# A nanobody on the strand and helix surface of a YggU family protein

The nanobody in this study covers a compact surface on a YggU family protein from the Parcubacteria group. The site consists of a β-strand, part of a second strand, the end of a helix and the adjoining loops.

Target sequence: MLIRMKVKAGARKERIVEIGPGRFEIEVKEKATQNAANGRVVALIARHLRVPEKSLHMVSGHHHPRKTLRVI

Starting nanobody: QVQLVESGGGLVQAGGSLKVSCAASGRTFSRLGFAWFRQAPGKEREFVSGIDTDNIEYYADSVKGRFTISRDNTKNTVSLQMDSLKPEDTAVYYCAAWERGYIITLNPASIDYWGQGTQVTVSS

Residues are numbered sequentially along each chain, without an antibody scheme. The binder's CDR3 lies along the target strand running from Arg15 to Gly20 and reaches Arg47 and His48 in the helix and Arg50 just beyond. CDR2 meets the target around Arg15 and Val17.

Each mutant is made from, and compared with, the best design so far, called the parent sequence. All structures and effects on binding come from computation rather than experiment.

## 1. Ile104Tyr + Ser110Leu

Binder Ile104 pairs its backbone with target Ile16 and Glu18 and rests against Val17, while binder Ser110 hydrogen-bonds to Glu18. The changes are predicted to diminish binding greatly. No reliable complex emerges, so crowding by tyrosine and loss of the serine hydroxyl are only possible causes.

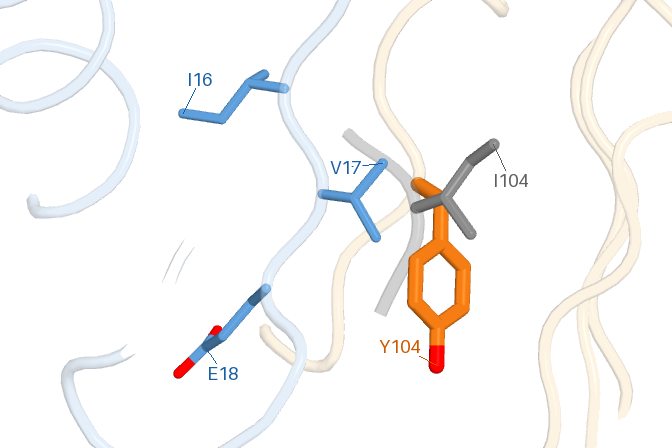
Ile104Tyr beside target Ile16, Val17 and Glu18, with the old side chain gray, the new one orange and the target blue. Only one of the repeated predictions is pictured each time, with dashes for its possible hydrogen bonds; a bond that most other predictions lack is treated as absent in the text.

## 2. Arg100Met + Leu106Pro

Binder Arg100 hydrogen-bonds to the backbone of target His48 and lies against the like-charged Arg50. Binder Leu106 touches target Ile19 and pairs its backbone with Glu18. This mutant is a far poorer predicted binder, and its placement is uncertain. Proline lacks an amide hydrogen and may disrupt the backbone pairing.

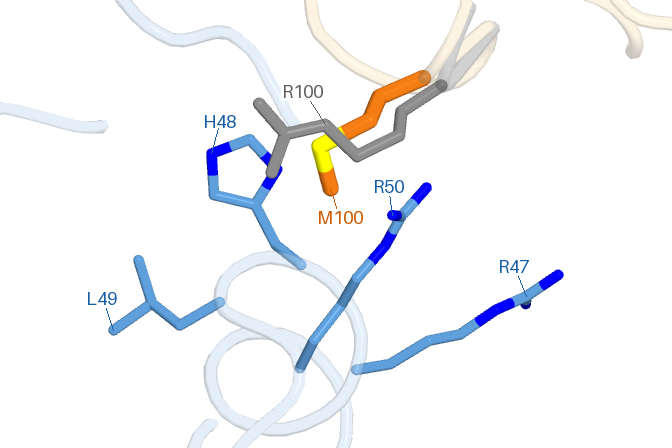
Arg100Met, superimposed on the parent's pose, near target Arg47, His48 and Arg50.

## 3. Arg100Ile + Thr105Ser

The arginine beside target His48 and Arg50 is replaced along with binder Thr105, which hydrogen-bonds to target Glu18. Predicted binding is sharply diminished, with no trustworthy geometry to inspect. Serine retains a hydroxyl whereas the isoleucine side chain cannot hydrogen-bond, though either change could be responsible.

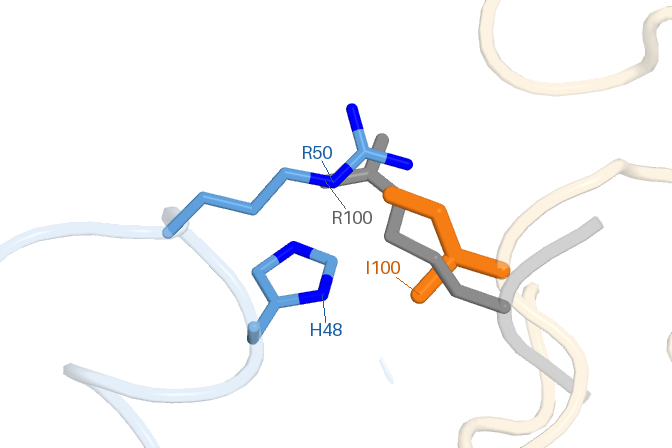
Arg100Ile with target His48 and Arg50.

## 4. Glu57Arg + Tyr102Phe

Binder Glu57 only grazes target Arg15. Binder Tyr102 lies against target Arg47 and His48 and hydrogen-bonds to the Arg47 backbone. The pair is predicted to boost binding, and both changes enter the parent sequence.

Phe102 keeps the contacts with the helix, which suggests that the hydroxyl is dispensable, while Arg57 finds no lasting partner. These contacts do not explain the gain.

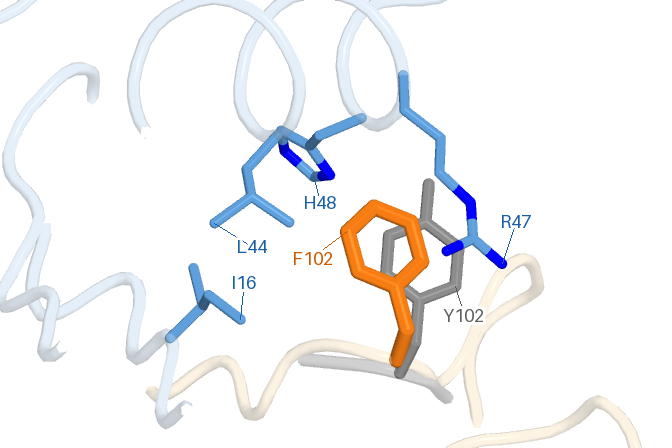
Tyr102Phe among target Ile16, Leu44, Arg47 and His48.

## 5. Tyr58Leu + Ile103Phe

Binder Tyr58 covers target Arg15 and Val17, and binder Ile103 sits between target Ile16 and His48. The result is a poorer predicted binder. Phe103 retains both neighbors, but Leu58 reaches only Val17, and binder Ile104 loses its own contact with that valine. Thinner coverage of the strand may account for the decline.

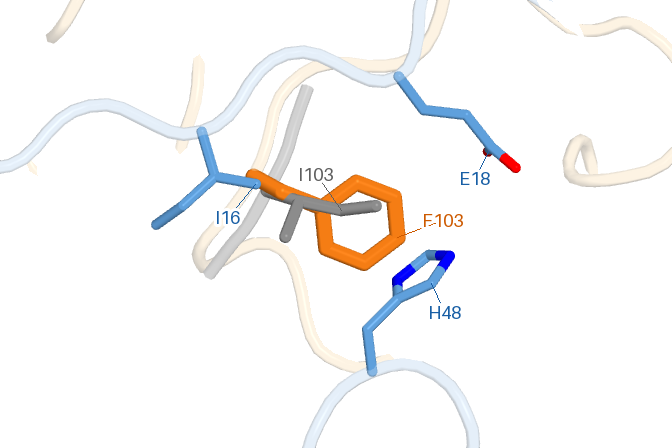
Ile103Phe beside target Ile16, Glu18 and His48.

## 6. Phe102Glu + Ile103Tyr

Binder Phe102 leans on target Arg47 and His48, and its neighbor Ile103 on target Ile16 and His48. Predicted binding is about the same, and the parent sequence is kept.

Glu102 makes no persistent contact, and binder Asn107 loses a hydrogen bond to target Glu18. Tyr103 keeps the isoleucine's partners and adds Glu18, perhaps offsetting those losses.

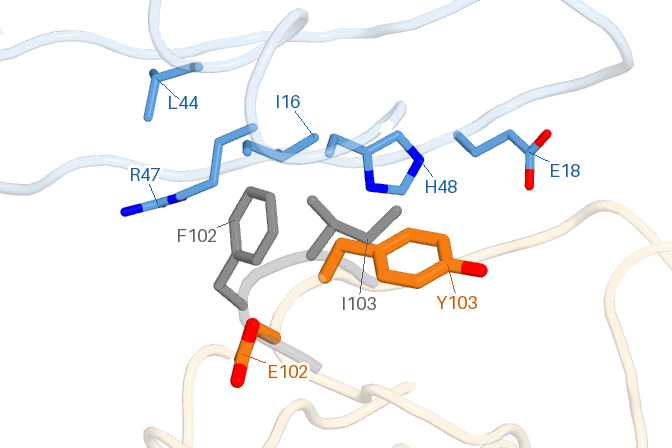
Phe102Glu + Ile103Tyr with target Ile16, Glu18, Leu44, Arg47 and His48.

## 7. Phe102Gln + Asn107Lys

The ring against target Arg47 and His48 changes together with binder Asn107, which hydrogen-bonds to target Glu18 and touches Gly20 and Pro21. The mutant is a much poorer predicted binder and cannot be placed reliably. Lysine might seem a good match for Glu18, but its length may fit badly here, and losing the ring may also contribute.

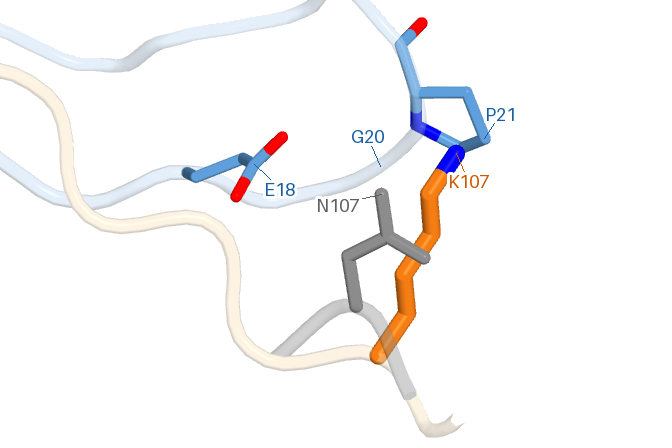
Asn107Lys, overlaid on the parent's pose, near target Glu18, Gly20 and Pro21.

## 8. Arg100Leu + Thr105Pro

Binder Arg100 and Thr105 hydrogen-bond to target His48 and Glu18, respectively. Replacing them is predicted to diminish binding severely. No clear binding mode results, plausibly because neither new side chain can hydrogen-bond and proline constrains the segment that pairs with the target strand.

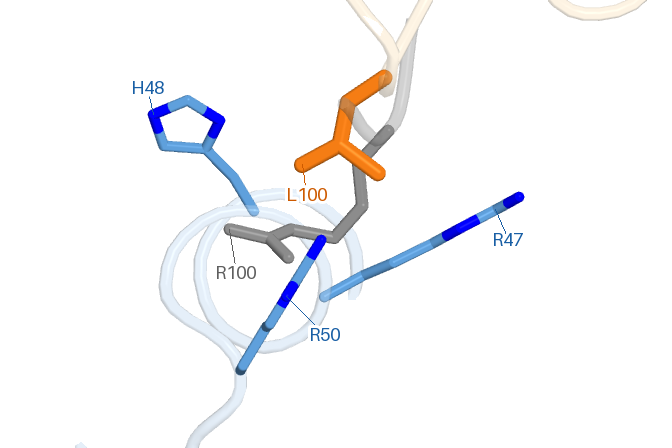
Arg100Leu beside target Arg47, His48 and Arg50.

## 9. Ile56Glu + Asn107Phe

Binder Ile56 touches target Arg15, while binder Asn107 meets target Glu18, Gly20 and Pro21. The changes leave predicted binding essentially level and are not retained.

Glu56 lies against target Lys13 and Arg15, and Phe107 keeps the asparagine's neighbors without its hydrogen bond. Binder Arg57 gains a backbone hydrogen bond with target Arg15, and binder Thr105 settles against Glu18. Gains and losses may cancel.

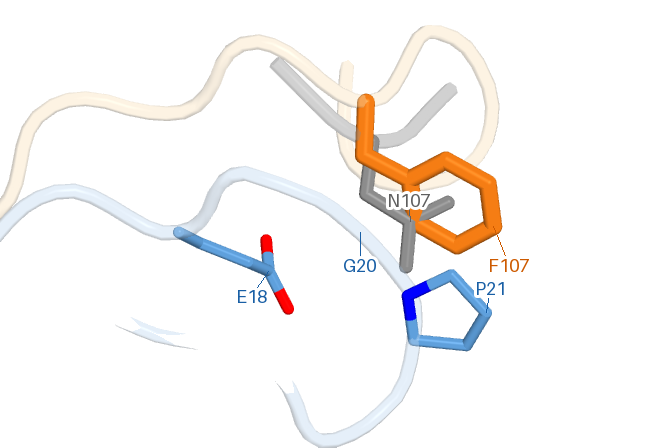
Asn107Phe with target Glu18, Gly20 and Pro21.

## 10. Arg100Thr + Leu106Tyr

Binder Arg100 adjoins target His48 and Arg50, and binder Leu106 rests on target Ile19. This is a far poorer predicted binder, with no dependable model of the complex. Threonine may be too short to replace the arginine's hydrogen bond, and tyrosine may be too bulky beside the strand.

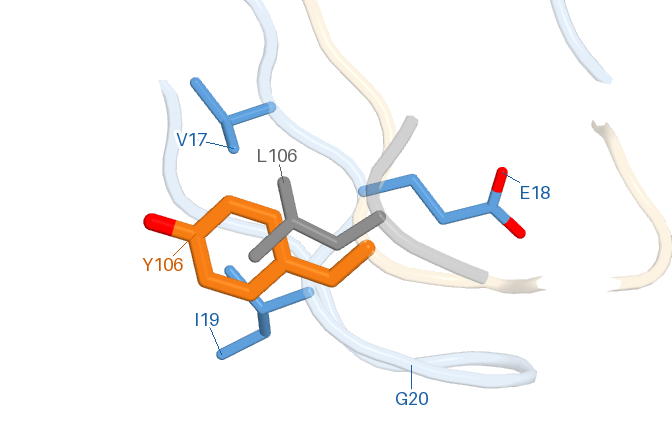
Leu106Tyr along target Val17, Glu18, Ile19 and Gly20.

## 11. Arg100Val + Ile103Ala

Both original binder residues contact target His48, with Arg100 also meeting target Arg50 and Ile103 meeting target Ile16. The substitutions are predicted to diminish binding greatly.

Val100 still touches Arg50 but loses the hydrogen bond, and Ala103 meets the same partners with less surface. Binder Phe102 gains target Ile16 and Leu44, and binder Asp112 forms a salt bridge with Arg50, yet these additions apparently cannot compensate.

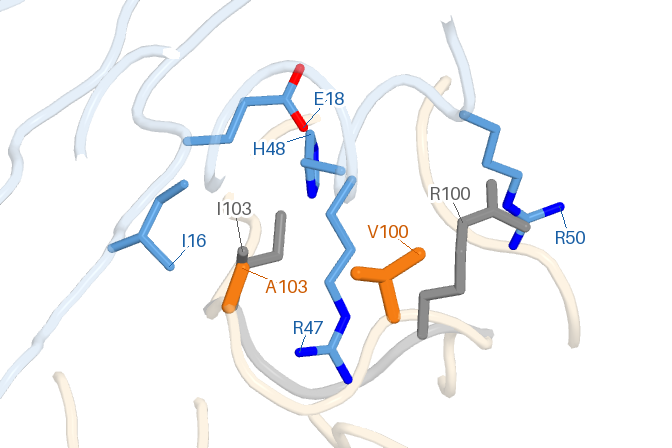
Arg100Val + Ile103Ala among target Ile16, Glu18, Arg47, His48 and Arg50.

## 12. Leu106Gly + Ser110Gln

Binder Leu106 and Ser110 both hydrogen-bond to target Glu18, and the leucine also covers target Ile19. Predicted binding diminishes steeply.

Gly106 preserves the backbone bond but leaves Ile19 uncovered. Gln110 trades Glu18 for contact with target His48, and binder Asn107 parts from target Gly20. Backbone pairing seems insufficient without side-chain support.

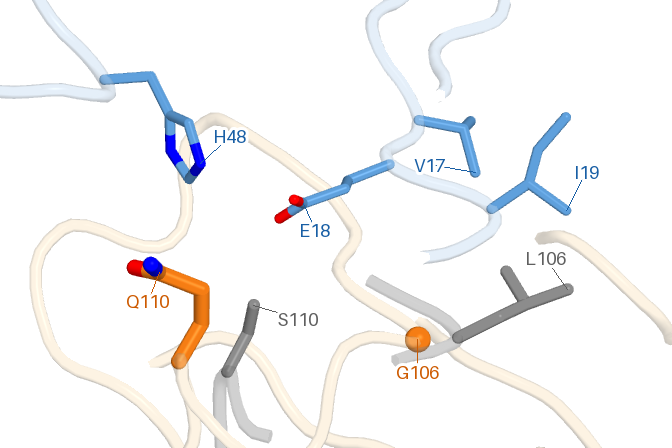
Leu106Gly + Ser110Gln with target Val17, Glu18, Ile19 and His48.

## 13. Phe102Val + Thr105Arg

Binder Phe102 contacts target Arg47 and His48, and binder Thr105 hydrogen-bonds to target Glu18. The mutant is a much poorer predicted binder whose position remains unresolved. Despite its complementary charge, arginine may be too large for the threonine's place, and valine may fall short of the helix.

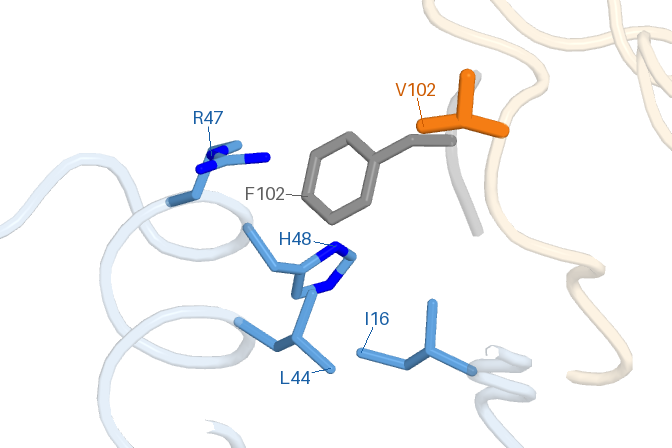
Phe102Val near target Ile16, Leu44, Arg47 and His48.

## 14. Arg100Ser + Phe102Tyr

Binder Arg100, beside target His48 and Arg50, becomes serine, while Phe102, against target Arg47 and His48, reverts to tyrosine. The combination is predicted to diminish binding. Ser100 only brushes Arg50 and Tyr102 touches Arg47 alone, so their withdrawal from His48 is a plausible cause.

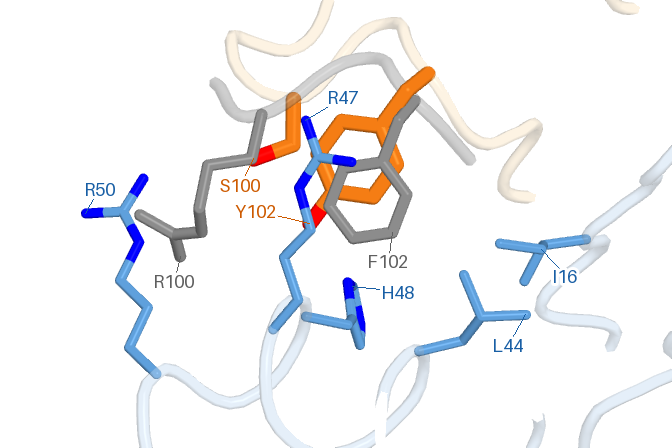
Arg100Ser + Phe102Tyr with target Ile16, Leu44, Arg47, His48 and Arg50.

## 15. Tyr58Arg + Ser110Val

Binder Tyr58 lies across target Arg15 and Val17, and binder Ser110 hydrogen-bonds to target Glu18. Together the changes give a poorer predicted binder.

Arg58 forms a salt bridge with target Glu25 but approaches the positive Arg15. Val110 scarcely reaches Glu18, and binder Asn107 loses its hydrogen bond to Glu18 and its contact with target Gly20. Repulsion and a weakened polar network probably outweigh the salt bridge.

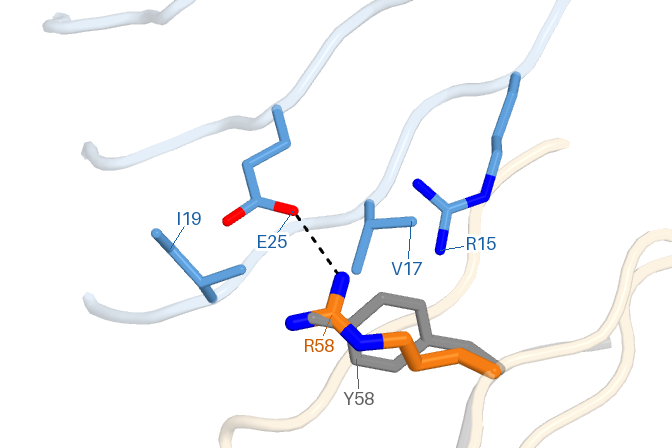
Tyr58Arg among target Arg15, Val17, Ile19 and Glu25.

## 16. Arg100Gln + Ile104Val

Binder Arg100 hydrogen-bonds to the backbone of target His48, close to the positive Arg50. Binder Ile104 pairs with the target strand and touches Val17. The changes are predicted to boost binding, and the mutant becomes the parent sequence.

Gln100 lies against target Arg50 and hydrogen-bonds to it and to the Arg47 backbone. Val104 preserves the isoleucine's contacts, and binder Phe102 now reaches target Leu44. Exchanging charge repulsion for a hydrogen bond is an attractive explanation, although neither change is tested alone.

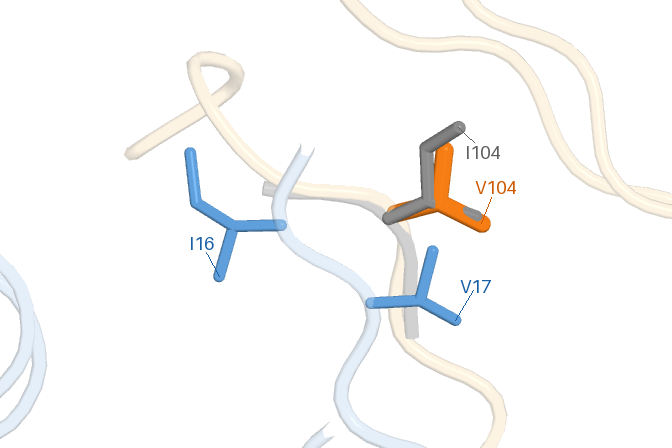
Ile104Val beside target Ile16 and Val17.

## What the target asks of a binder

The best predicted binder overall is mutant 16, which carries Glu57Arg + Arg100Gln + Tyr102Phe + Ile104Val relative to the start. Its interface is modelled with confidence.

Final sequence: QVQLVESGGGLVQAGGSLKVSCAASGRTFSRLGFAWFRQAPGKEREFVSGIDTDNIRYYADSVKGRFTISRDNTKNTVSLQMDSLKPEDTAVYYCAAWEQGFIVTLNPASIDYWGQGTQVTVSS

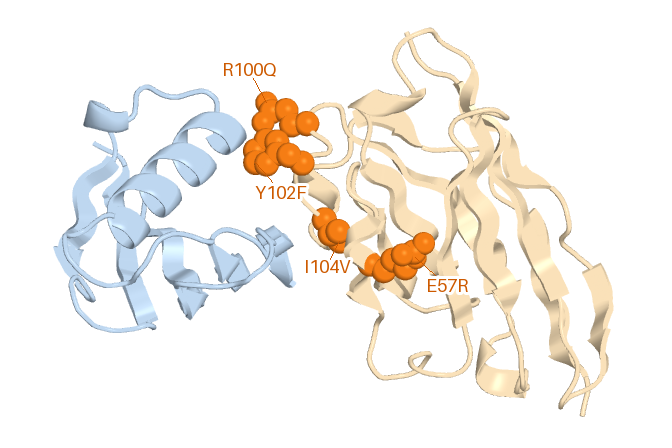
The final complex, with the target pale blue, the binder pale orange and side chains that differ from the start as orange spheres.

Because every mutant pairs its changes, preferences at single positions are inferences. The predictions favor a CDR3 whose backbone at positions 104 and 106 pairs with target Ile16 and Glu18, with valine or isoleucine at 104 and leucine at 106 covering target Val17 and Ile19. They also favor small polar side chains around target Glu18, supplied by binder Thr105, Asn107 and Ser110, although phenylalanine at 107 is tolerated alongside Ile56Glu.

Toward the helix, the favored binder has a sizeable hydrophobic residue at 103, phenylalanine at 102 and a long, neutral, hydrogen-bonding glutamine at 100. In CDR2 it keeps Tyr58 against target Val17.

The predictions argue against proline, glycine or much bulkier residues in the paired segment from 104 to 106, short or nonpolar side chains at 100, and loss of the serine at 110. They likewise give no support to adding positive charge at 58, 105 or 107 merely because a target glutamate is near.